Tuning a minibinder against a Chloroflexota globin

The target is a globin domain-containing protein from Chloroflexota: MNPQQIDLIQQTFALAVPDATRIAERFYEQLFALDPSLRVLFPADMSEQKEKLMTMLAFAVHGLSRPEQLLEPLRRLGERHSHYGVQPQHYATVGDALLRTLAQHFGAAFTAEVREAWCVAYTLLADTMQEATVAIQRRV

The starting design is a minibinder of 90 residues: PSERIAREFIEDLADAYERYYDSPEFARKIFEAQRKLARKAGYSTEFADESAKKAGGNKEATYVYLAKFLDKYGLDEVSADYIKFIFDRL

Folding the sequences together gives this model.
């Protein structure tokens, strides 16, 4: 991931912040449309989850400038998600929902370069979280 | 800022989360911590004051402006500690 991609992500995220609640709403709408079975992993009231999503995203985006600071927190987060029943294919669905949500929000401003930057960033985060899951499965 | 001032700041951020996260006062507590650090370190409080106005009490915006504050003043150790603190609670 190069400095230009990090800058694009941080700039686009800052522009999205005034609409953060709506973005979180659209994200979960996209997520459950893509895979309705994921609904069982979440409570009926999504207010806390929307806040947690945007909080995590804000600090993950901030941490991209020093990604080594994200590694252990993300691994621990991935471990907890594995205990909740999150499967490897769910990370791909989350990534798809995220990119669709950002594309919907930004429209024409979500250029191929911006989309690629977000895709690369999400892949890094998801791979780091899944490292803990794969390690746990191998230790059995 | 000095190591002591930075340590006090992370403690203030953690206290705000633990005591006020579900309260309308959460954003105010986060920006008060920023002002306190700025005053103790000899910085202007203007950035924190303007950030508080722009955030308007919104939790997501409050976190974005906190991240910008950390970048502005080179608070890398606070960033690392607070990322760990927050992610452990998600």
């Amino acid at each position: 991931m190069n400095p230009q991609q990090i800058d694009l992500i941080q700039q686009t995220f800052a522009l999205a912040v005034p609409d953060a609640t709506r973005i979180a709403e659209r994200f979960y709408e996209q997520l459950f449309a893509l895979d309705p079975s994921l609904r069982v992993l979440f409570p009926a009231d999504m207010s806390e989850q929307k806040e947690k999503l945007m909080t995590m995203l804000a600090f993950a985006v901030h941490g991209l400038s020093r990604p080594e600071q994200l590694l252990e927190p993300l691994r621990r987060l991935g471990e907890r998600h594995s205990h909740y029943g999150v499967q490897p294919q769910h990370y791909a669905t989350v990534g798809d929902a995220l990119l669709r949500t950002l594309a919907q929000h930004f429209g024409a401003a979500f250029t191929a370069e911006v989309r690629e930057a977000w895709c690369v960033a999400y892949t890094l985060l998801a791979d780091t979280m899944q490292e803990a899951t794969v390690a746990i499965q191998r230790r059995v | 800022p000095s190591e002591r001032i930075a340590r006090e700041f992370i403690e203030d951020l953690a206290d705000a989360y633990e005591r006020y996260y579900d309260s309308p006062e959460f954003a105010r507590k986060i920006f008060e911590a920023q002002r306190k650090l700025a005053r103790k370190a000899g910085y202007s409080t203007e950035f924190a004051d303007e950030s508080a106005k722009k955030a308007g009490g919104n939790k997501e915006a409050t976190y974005v402006y906190l991240a910008k504050f950390l970048d502005k003043y080179g608070l890398d150790e606070v960033s690392a500690d607070y990322i760990k603190f927050i992610f452990d609670r998600l």

The site is mostly helical. Target Met56, Phe59, Leu70, Pro73 and Leu74 form a nonpolar surface, bordered by Glu51, Lys52, His62, Arg66, Gln69, Arg76 and Arg80. The binder meets it mainly with its fourth and fifth helices. All structures and binding effects here are computed estimates that only experiments could confirm. Each round alters the running best, which is initially the starting design.

Would ordering F87M give me a better predicted binder than I have now? Prediction: No, a worse one. Binder Phe87, in the fifth helix, rests against target Met56, Ala60, Leu70, Pro73 and Leu74. The methionine variant has no reliable bound model, which suggests that a flexible chain fills this patch less well than a ring.

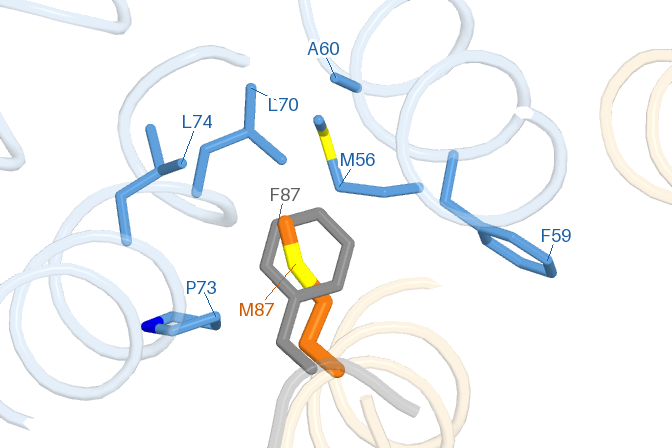
F87M beside target Met56, Phe59, Leu70 and Leu74, with the old side chain gray, the new one orange and target residues blue. The close-ups each come from a single predicted structure, whose polar contacts are dashed; some don't hold up in repeat predictions, and the text doesn't count them.

True or false: F87K strengthens predicted binding to the target. Prediction: False; binding gets far weaker. The same binder ring gives way to a charged chain, and the variant cannot be placed with confidence. Burying a charge among nonpolar target residues is the likely cost.

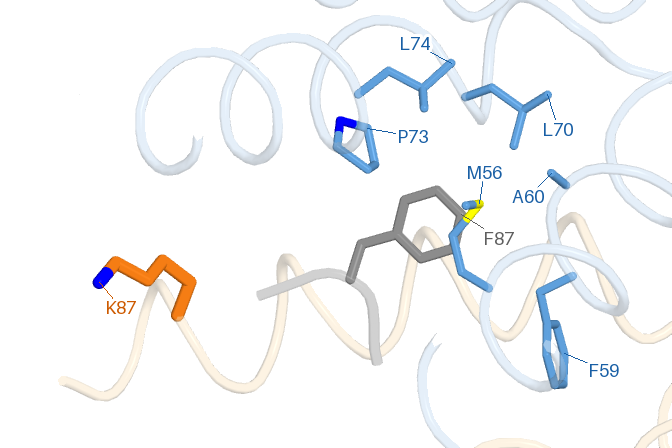
F87K laid onto the earlier design's pose, near target Met56, Leu70 and Leu74.

I'm curious whether L70F is expected to hold the target more firmly than the running best does. Prediction: No, about as firmly. Binder Leu70, in the fourth helix, only grazes target Phe59 and His62. Phenylalanine makes fuller contact with Phe59, to no evident benefit, so leucine stays.

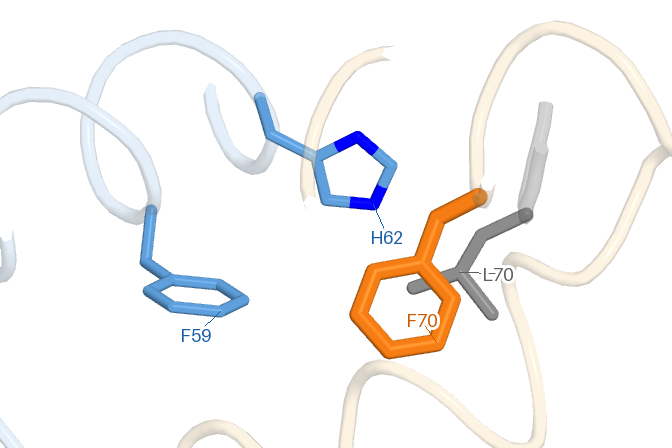
L70F beside target Phe59 and His62.

Is modelled binding lower or higher after L70Q? Prediction: Lower. With glutamine replacing that lightly engaged binder leucine, the complex becomes uncertain. Since phenylalanine is tolerated, the position seems to prefer a nonpolar side chain.

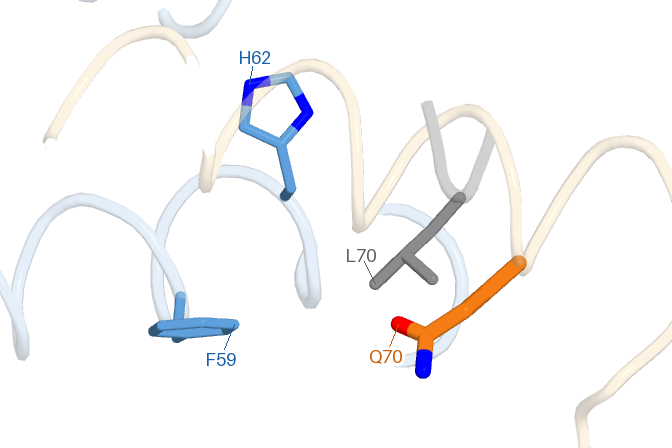
L70Q beside target Phe59 and His62.

Would ordering I83L give me a better predicted binder? Prediction: No, a worse one. Binder Ile83, in the fifth helix, touches target Phe59, Leu70 and Pro73. Leucine has the same size but different branching and yields no dependable pose, so shape probably matters here.

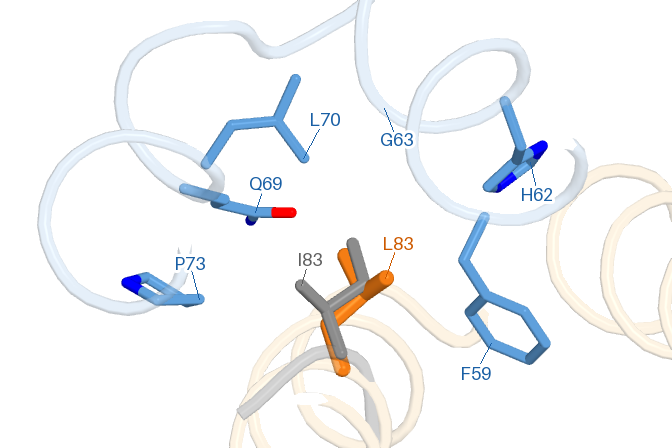
I83L among target Phe59, Leu70 and Pro73.

True or false: I83T strengthens computed binding. Prediction: False; binding gets weaker. Threonine is smaller and more polar than isoleucine and may cover target Phe59, Leu70 and Pro73 poorly, though its contacts cannot be assigned.

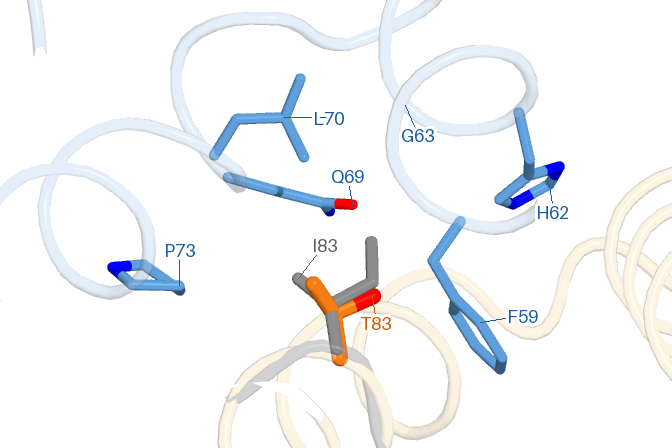
I83T among target Phe59, Leu70 and Pro73.

Does R89W leave the modelled target bound more firmly than the running best does? Prediction: No, far less firmly. Binder Arg89, at the end of the fifth helix, only brushes target Lys52, and the tryptophan variant has no convincing placement. That slight contact does not explain so large a loss.

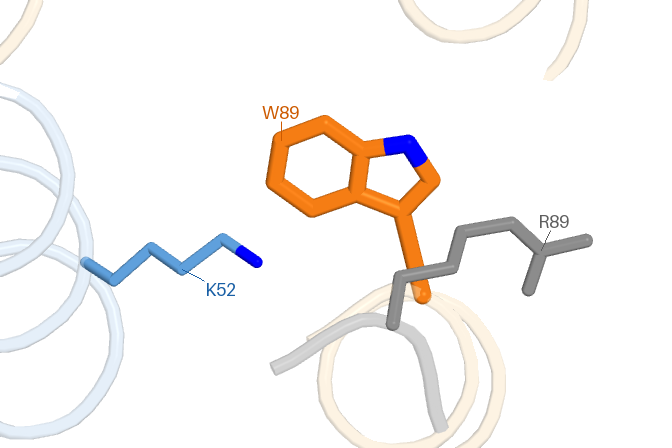
R89W beside target Lys52.

Is predicted binding lower or higher after D76L? Prediction: Much lower. Binder Asp76, in the fifth helix, forms a salt bridge with target Arg66 and a backbone hydrogen bond to Gln69. Leucine cannot pair with the arginine's charge, a plausible reason why no trustworthy complex emerges.

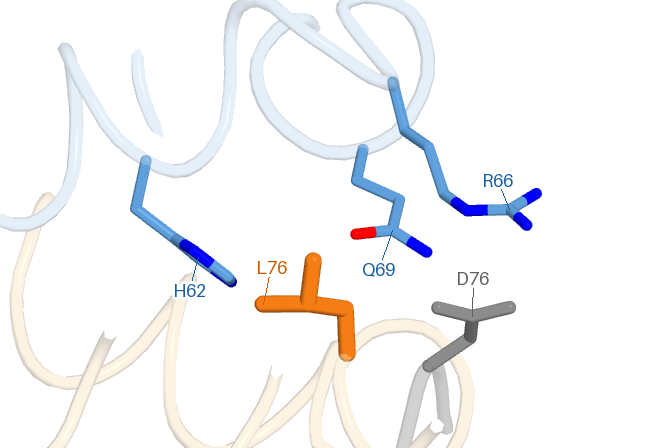
D76L laid onto the earlier design's pose, near target His62, Arg66 and Gln69.

Would ordering E60K give me a better predicted binder than I have now? Prediction: No, a far worse one. Binder Glu60, in the fourth helix, lies against target Ala20 and Met54, while lysine leaves the pose unresolved. A positive charge may be unwelcome, but the glutamate has no salt bridge whose loss would explain it.

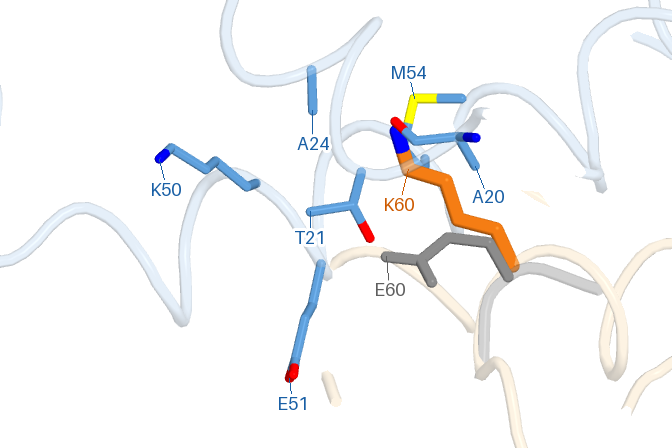
E60K laid onto the earlier design's pose, near target Ala20, Lys50, Glu51 and Met54.

True or false: A67L strengthens predicted binding. Prediction: True, binding improves greatly. Binder Ala67, in the fourth helix, reaches only target His62, whereas leucine also reaches Phe59, probably filling space that the methyl group leaves empty. Elsewhere, binder Leu90 gains contact with target Thr55, and binder Ile83 loses contact with target Phe59. This variant becomes the running best.

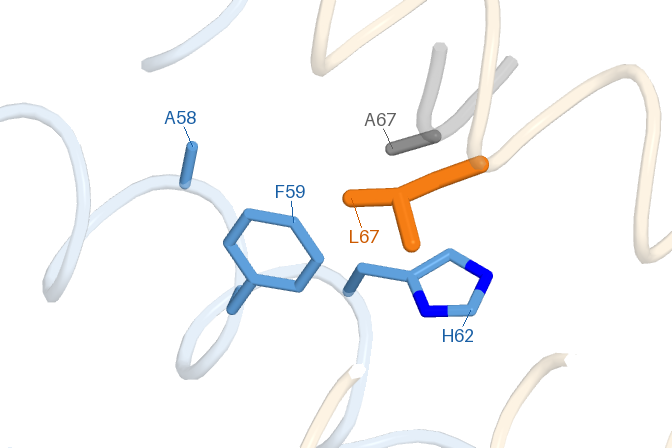
A67L beside target Ala58, Phe59 and His62.

I'd appreciate your insight: are E60F, L67Q and L90E together expected to hold the target more firmly? Prediction: No, far less firmly. Beforehand, binder Glu60 touches target Ala20 and Met54, binder Leu67 covers target Phe59 and His62, and the binder's terminal Leu90 nestles among target Lys52, Thr55, Met56 and Leu77. Afterward, the interface is uncertain. Making both leucine positions polar could be responsible, but the three effects cannot be separated.

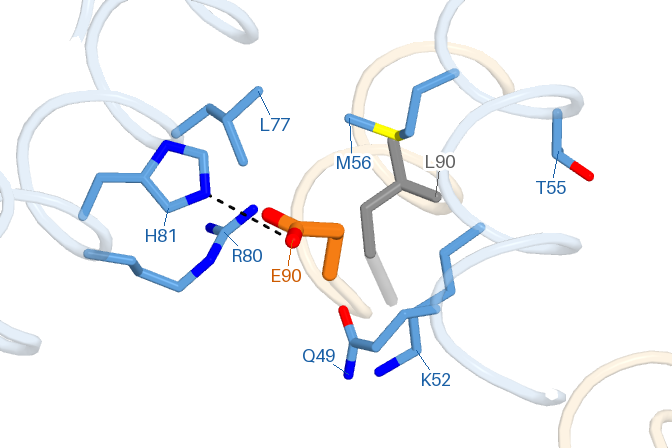
L90E near target Lys52, Thr55, Met56, Leu77 and Arg80.

Is computed binding lower or higher after A61L, D76A and S79M? Prediction: Much lower. Binder Ala61, in the fourth helix, scarcely meets target Val17. In the fifth, Asp76 pairs with target Arg66 and Ser79 hydrogen bonds to target Gln69. The variant lacks both polar side chains and a reliable pose. This agrees with D76L, although any of the substitutions may contribute.

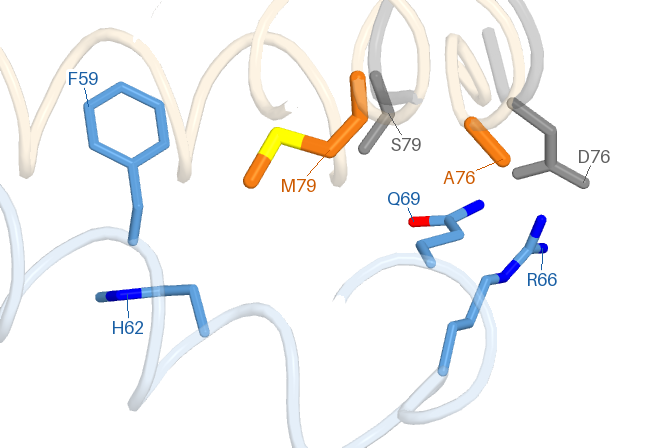
D76A and S79M near target Phe59, His62, Arg66 and Gln69.

Would ordering I83Y give me a better predicted binder? Prediction: Yes, a far better one. In the running best, binder Ile83 touches target Leu70 and Pro73. Tyrosine lies against target Phe59, Gly63, Gln69 and Leu70, and hydrogen bonds to the backbone of Phe59 and Gly63. A long ring with a polar tip appears to supply what leucine and threonine cannot. Binder Phe87 also gains target Leu77, while binder Ala80 loses target Gln69. Tyr83 joins Leu67 in the running best.

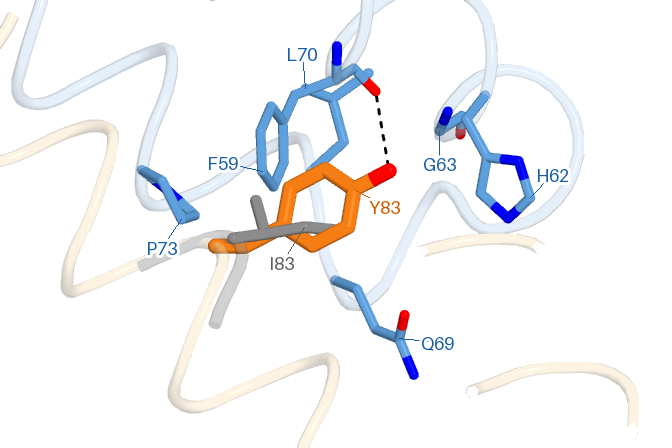
I83Y among target Phe59, Gly63, Gln69, Leu70 and Pro73.

True or false: E60K strengthens modelled binding in this new background. Prediction: False; binding gets far weaker. Binder Glu60 now touches target Val17 as well as Ala20 and Met54, and lysine again gives no credible complex. The gains elsewhere apparently cannot offset it.

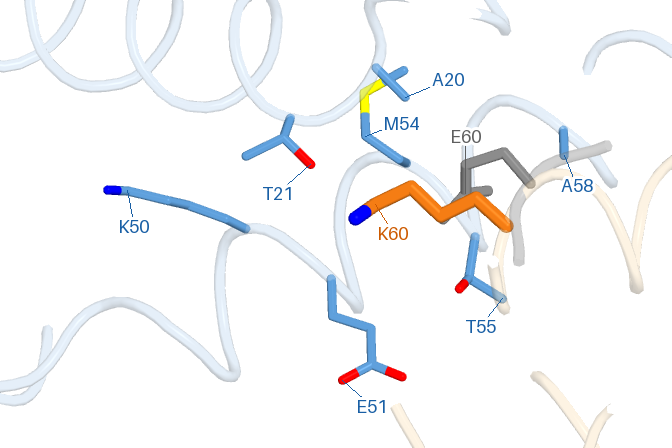
E60K near target Ala20, Lys50, Met54 and Thr55.

I wonder whether L90F leaves the modelled target bound more firmly. Prediction: No, far less firmly. Binder Leu90 fits among target Lys52, Thr55, Met56 and Leu77, with its backbone hydrogen bonded to Arg80. A rigid ring may be too bulky there, though the variant's structure is too uncertain to show a clash.

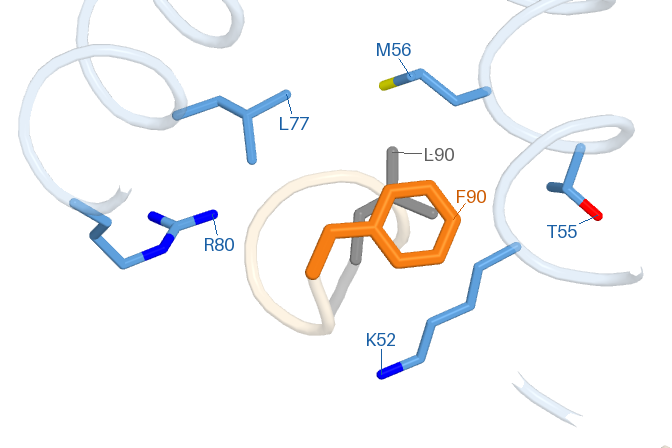
L90F among target Lys52, Thr55, Met56, Leu77 and Arg80.

Is predicted binding lower or higher after E60Y, Y63F and A80S? Prediction: Higher. Binder Tyr60 keeps the glutamate's contacts with target Val17, Ala20 and Met54 and adds Thr55, so a ring may suit this largely nonpolar patch. Nearby in the fourth helix, Phe63 touches target Thr55 and Phe59, as the tyrosine does. In the fifth, Ser80 makes a backbone hydrogen bond to target Gln69, which alanine only skims.

Elsewhere, binder Tyr21 gains a hydrogen bond to target Thr55, and binder Val64 gains contact with target Phe13. Binder Tyr83 loses its packing against target Gly63, and binder Arg89 its backbone hydrogen bond to target Lys52. No single substitution can claim the credit, and all three enter the running best.

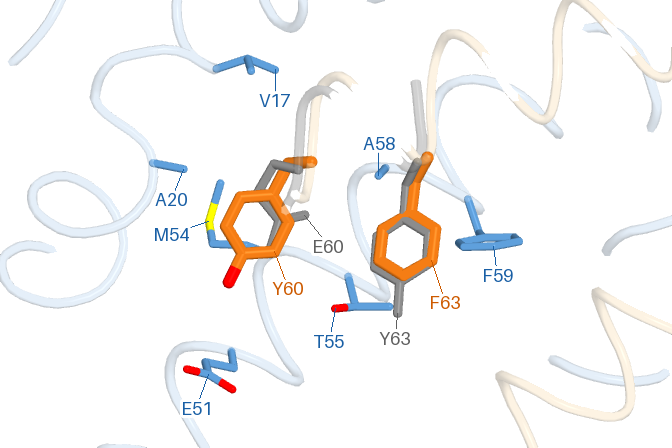
E60Y and Y63F near target Val17, Ala20, Met54, Thr55 and Phe59.

Would ordering F87R give me a better predicted binder than I have now? Prediction: No, a far worse one. Binder Phe87 is now surrounded by target Met56, Phe59, Leu70, Pro73, Leu74 and Leu77. Arginine yields no dependable model, probably because this pocket suits its charge as poorly as lysine's.

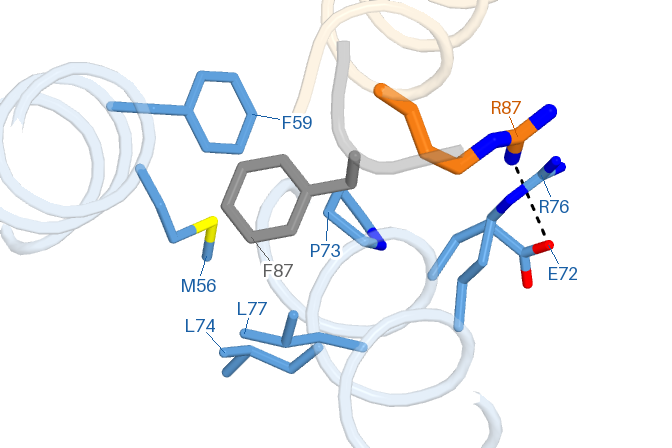
F87R near target Met56, Phe59, Pro73, Leu74 and Leu77.

True or false: S80P strengthens computed binding. Prediction: False; binding gets far weaker. Binder Ser80 bonds to target Gln69 through the backbone, while the proline variant cannot be reliably positioned. Proline lacks a backbone amide hydrogen and may distort the helix that carries binder Tyr83 and Phe87.

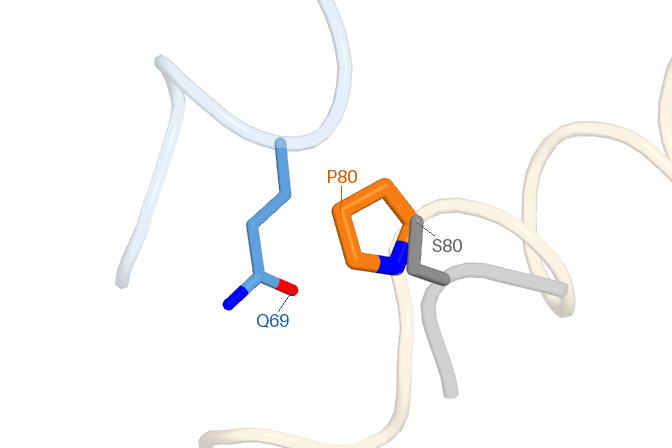
S80P beside target Gln69.

I'm curious whether L90D is expected to hold the target more firmly than the running best does. Prediction: No, less firmly. At the binder's terminus, aspartate keeps contact with target Leu77 and gains a salt bridge with Arg80, but gives up leucine's contacts with Lys52, Thr55 and Met56. Binder Tyr21 gains a hydrogen bond to the backbone of target Glu51, and binder Tyr83 and Arg89 regain their lost contacts with target Gly63 and Lys52. The missing packing seems to outweigh these gains, and leucine stays.

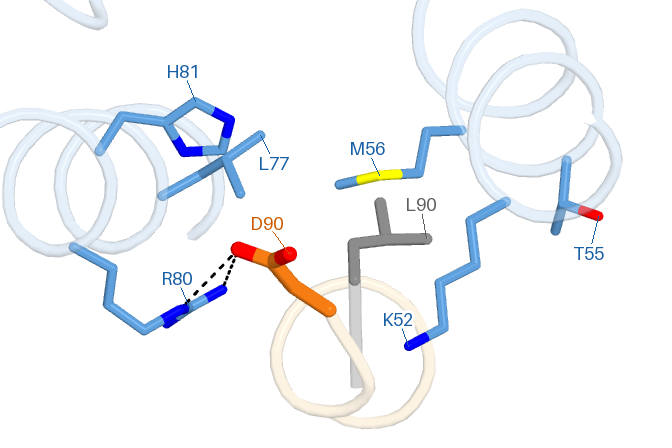
L90D among target Lys52, Thr55, Met56, Leu77 and Arg80.

The overall best carries E60Y, Y63F, A67L, A80S and I83Y, has a confidently modelled interface, and is predicted to bind far better than the start: PSERIAREFIEDLADAYERYYDSPEFARKIFEAQRKLARKAGYSTEFADESAKKAGGNKYATFVYLLKFLDKYGLDEVSSDYYKFIFDRL

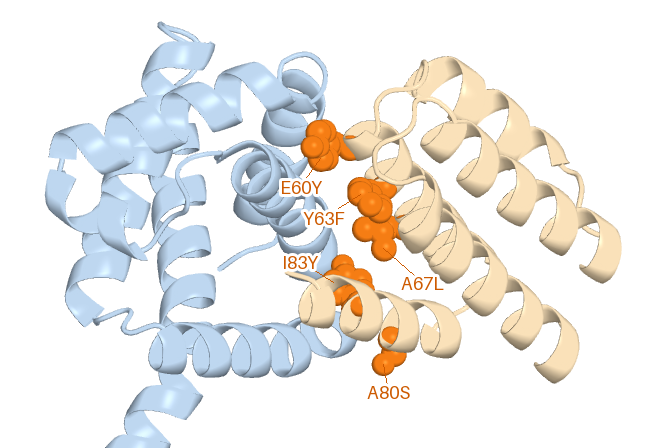
The final complex, with the target pale blue, the binder pale orange and side chains that differ from the start as orange spheres.

The predictions favor a binder that surrounds target Phe59 and fills the neighbouring nonpolar surface with well-fitted side chains. On the binder, that means leucine at 67, phenylalanine at 87, leucine at 90, and a tyrosine at 83 that both packs and hydrogen bonds to the target backbone. Position 70 accepts leucine or phenylalanine. At the rim, the predictions favor keeping binder Asp76 opposite target Arg66, and they support binder Tyr60, Phe63 and Ser80 as a set.

They disfavor charge or methionine at binder position 87, lysine at 60, glutamine at 70, leucine or threonine at 83, proline at 80, tryptophan at 89, and phenylalanine or aspartate at 90. Added bulk appears to help only where it fits, and a new salt bridge need not repay the packing given up to make it.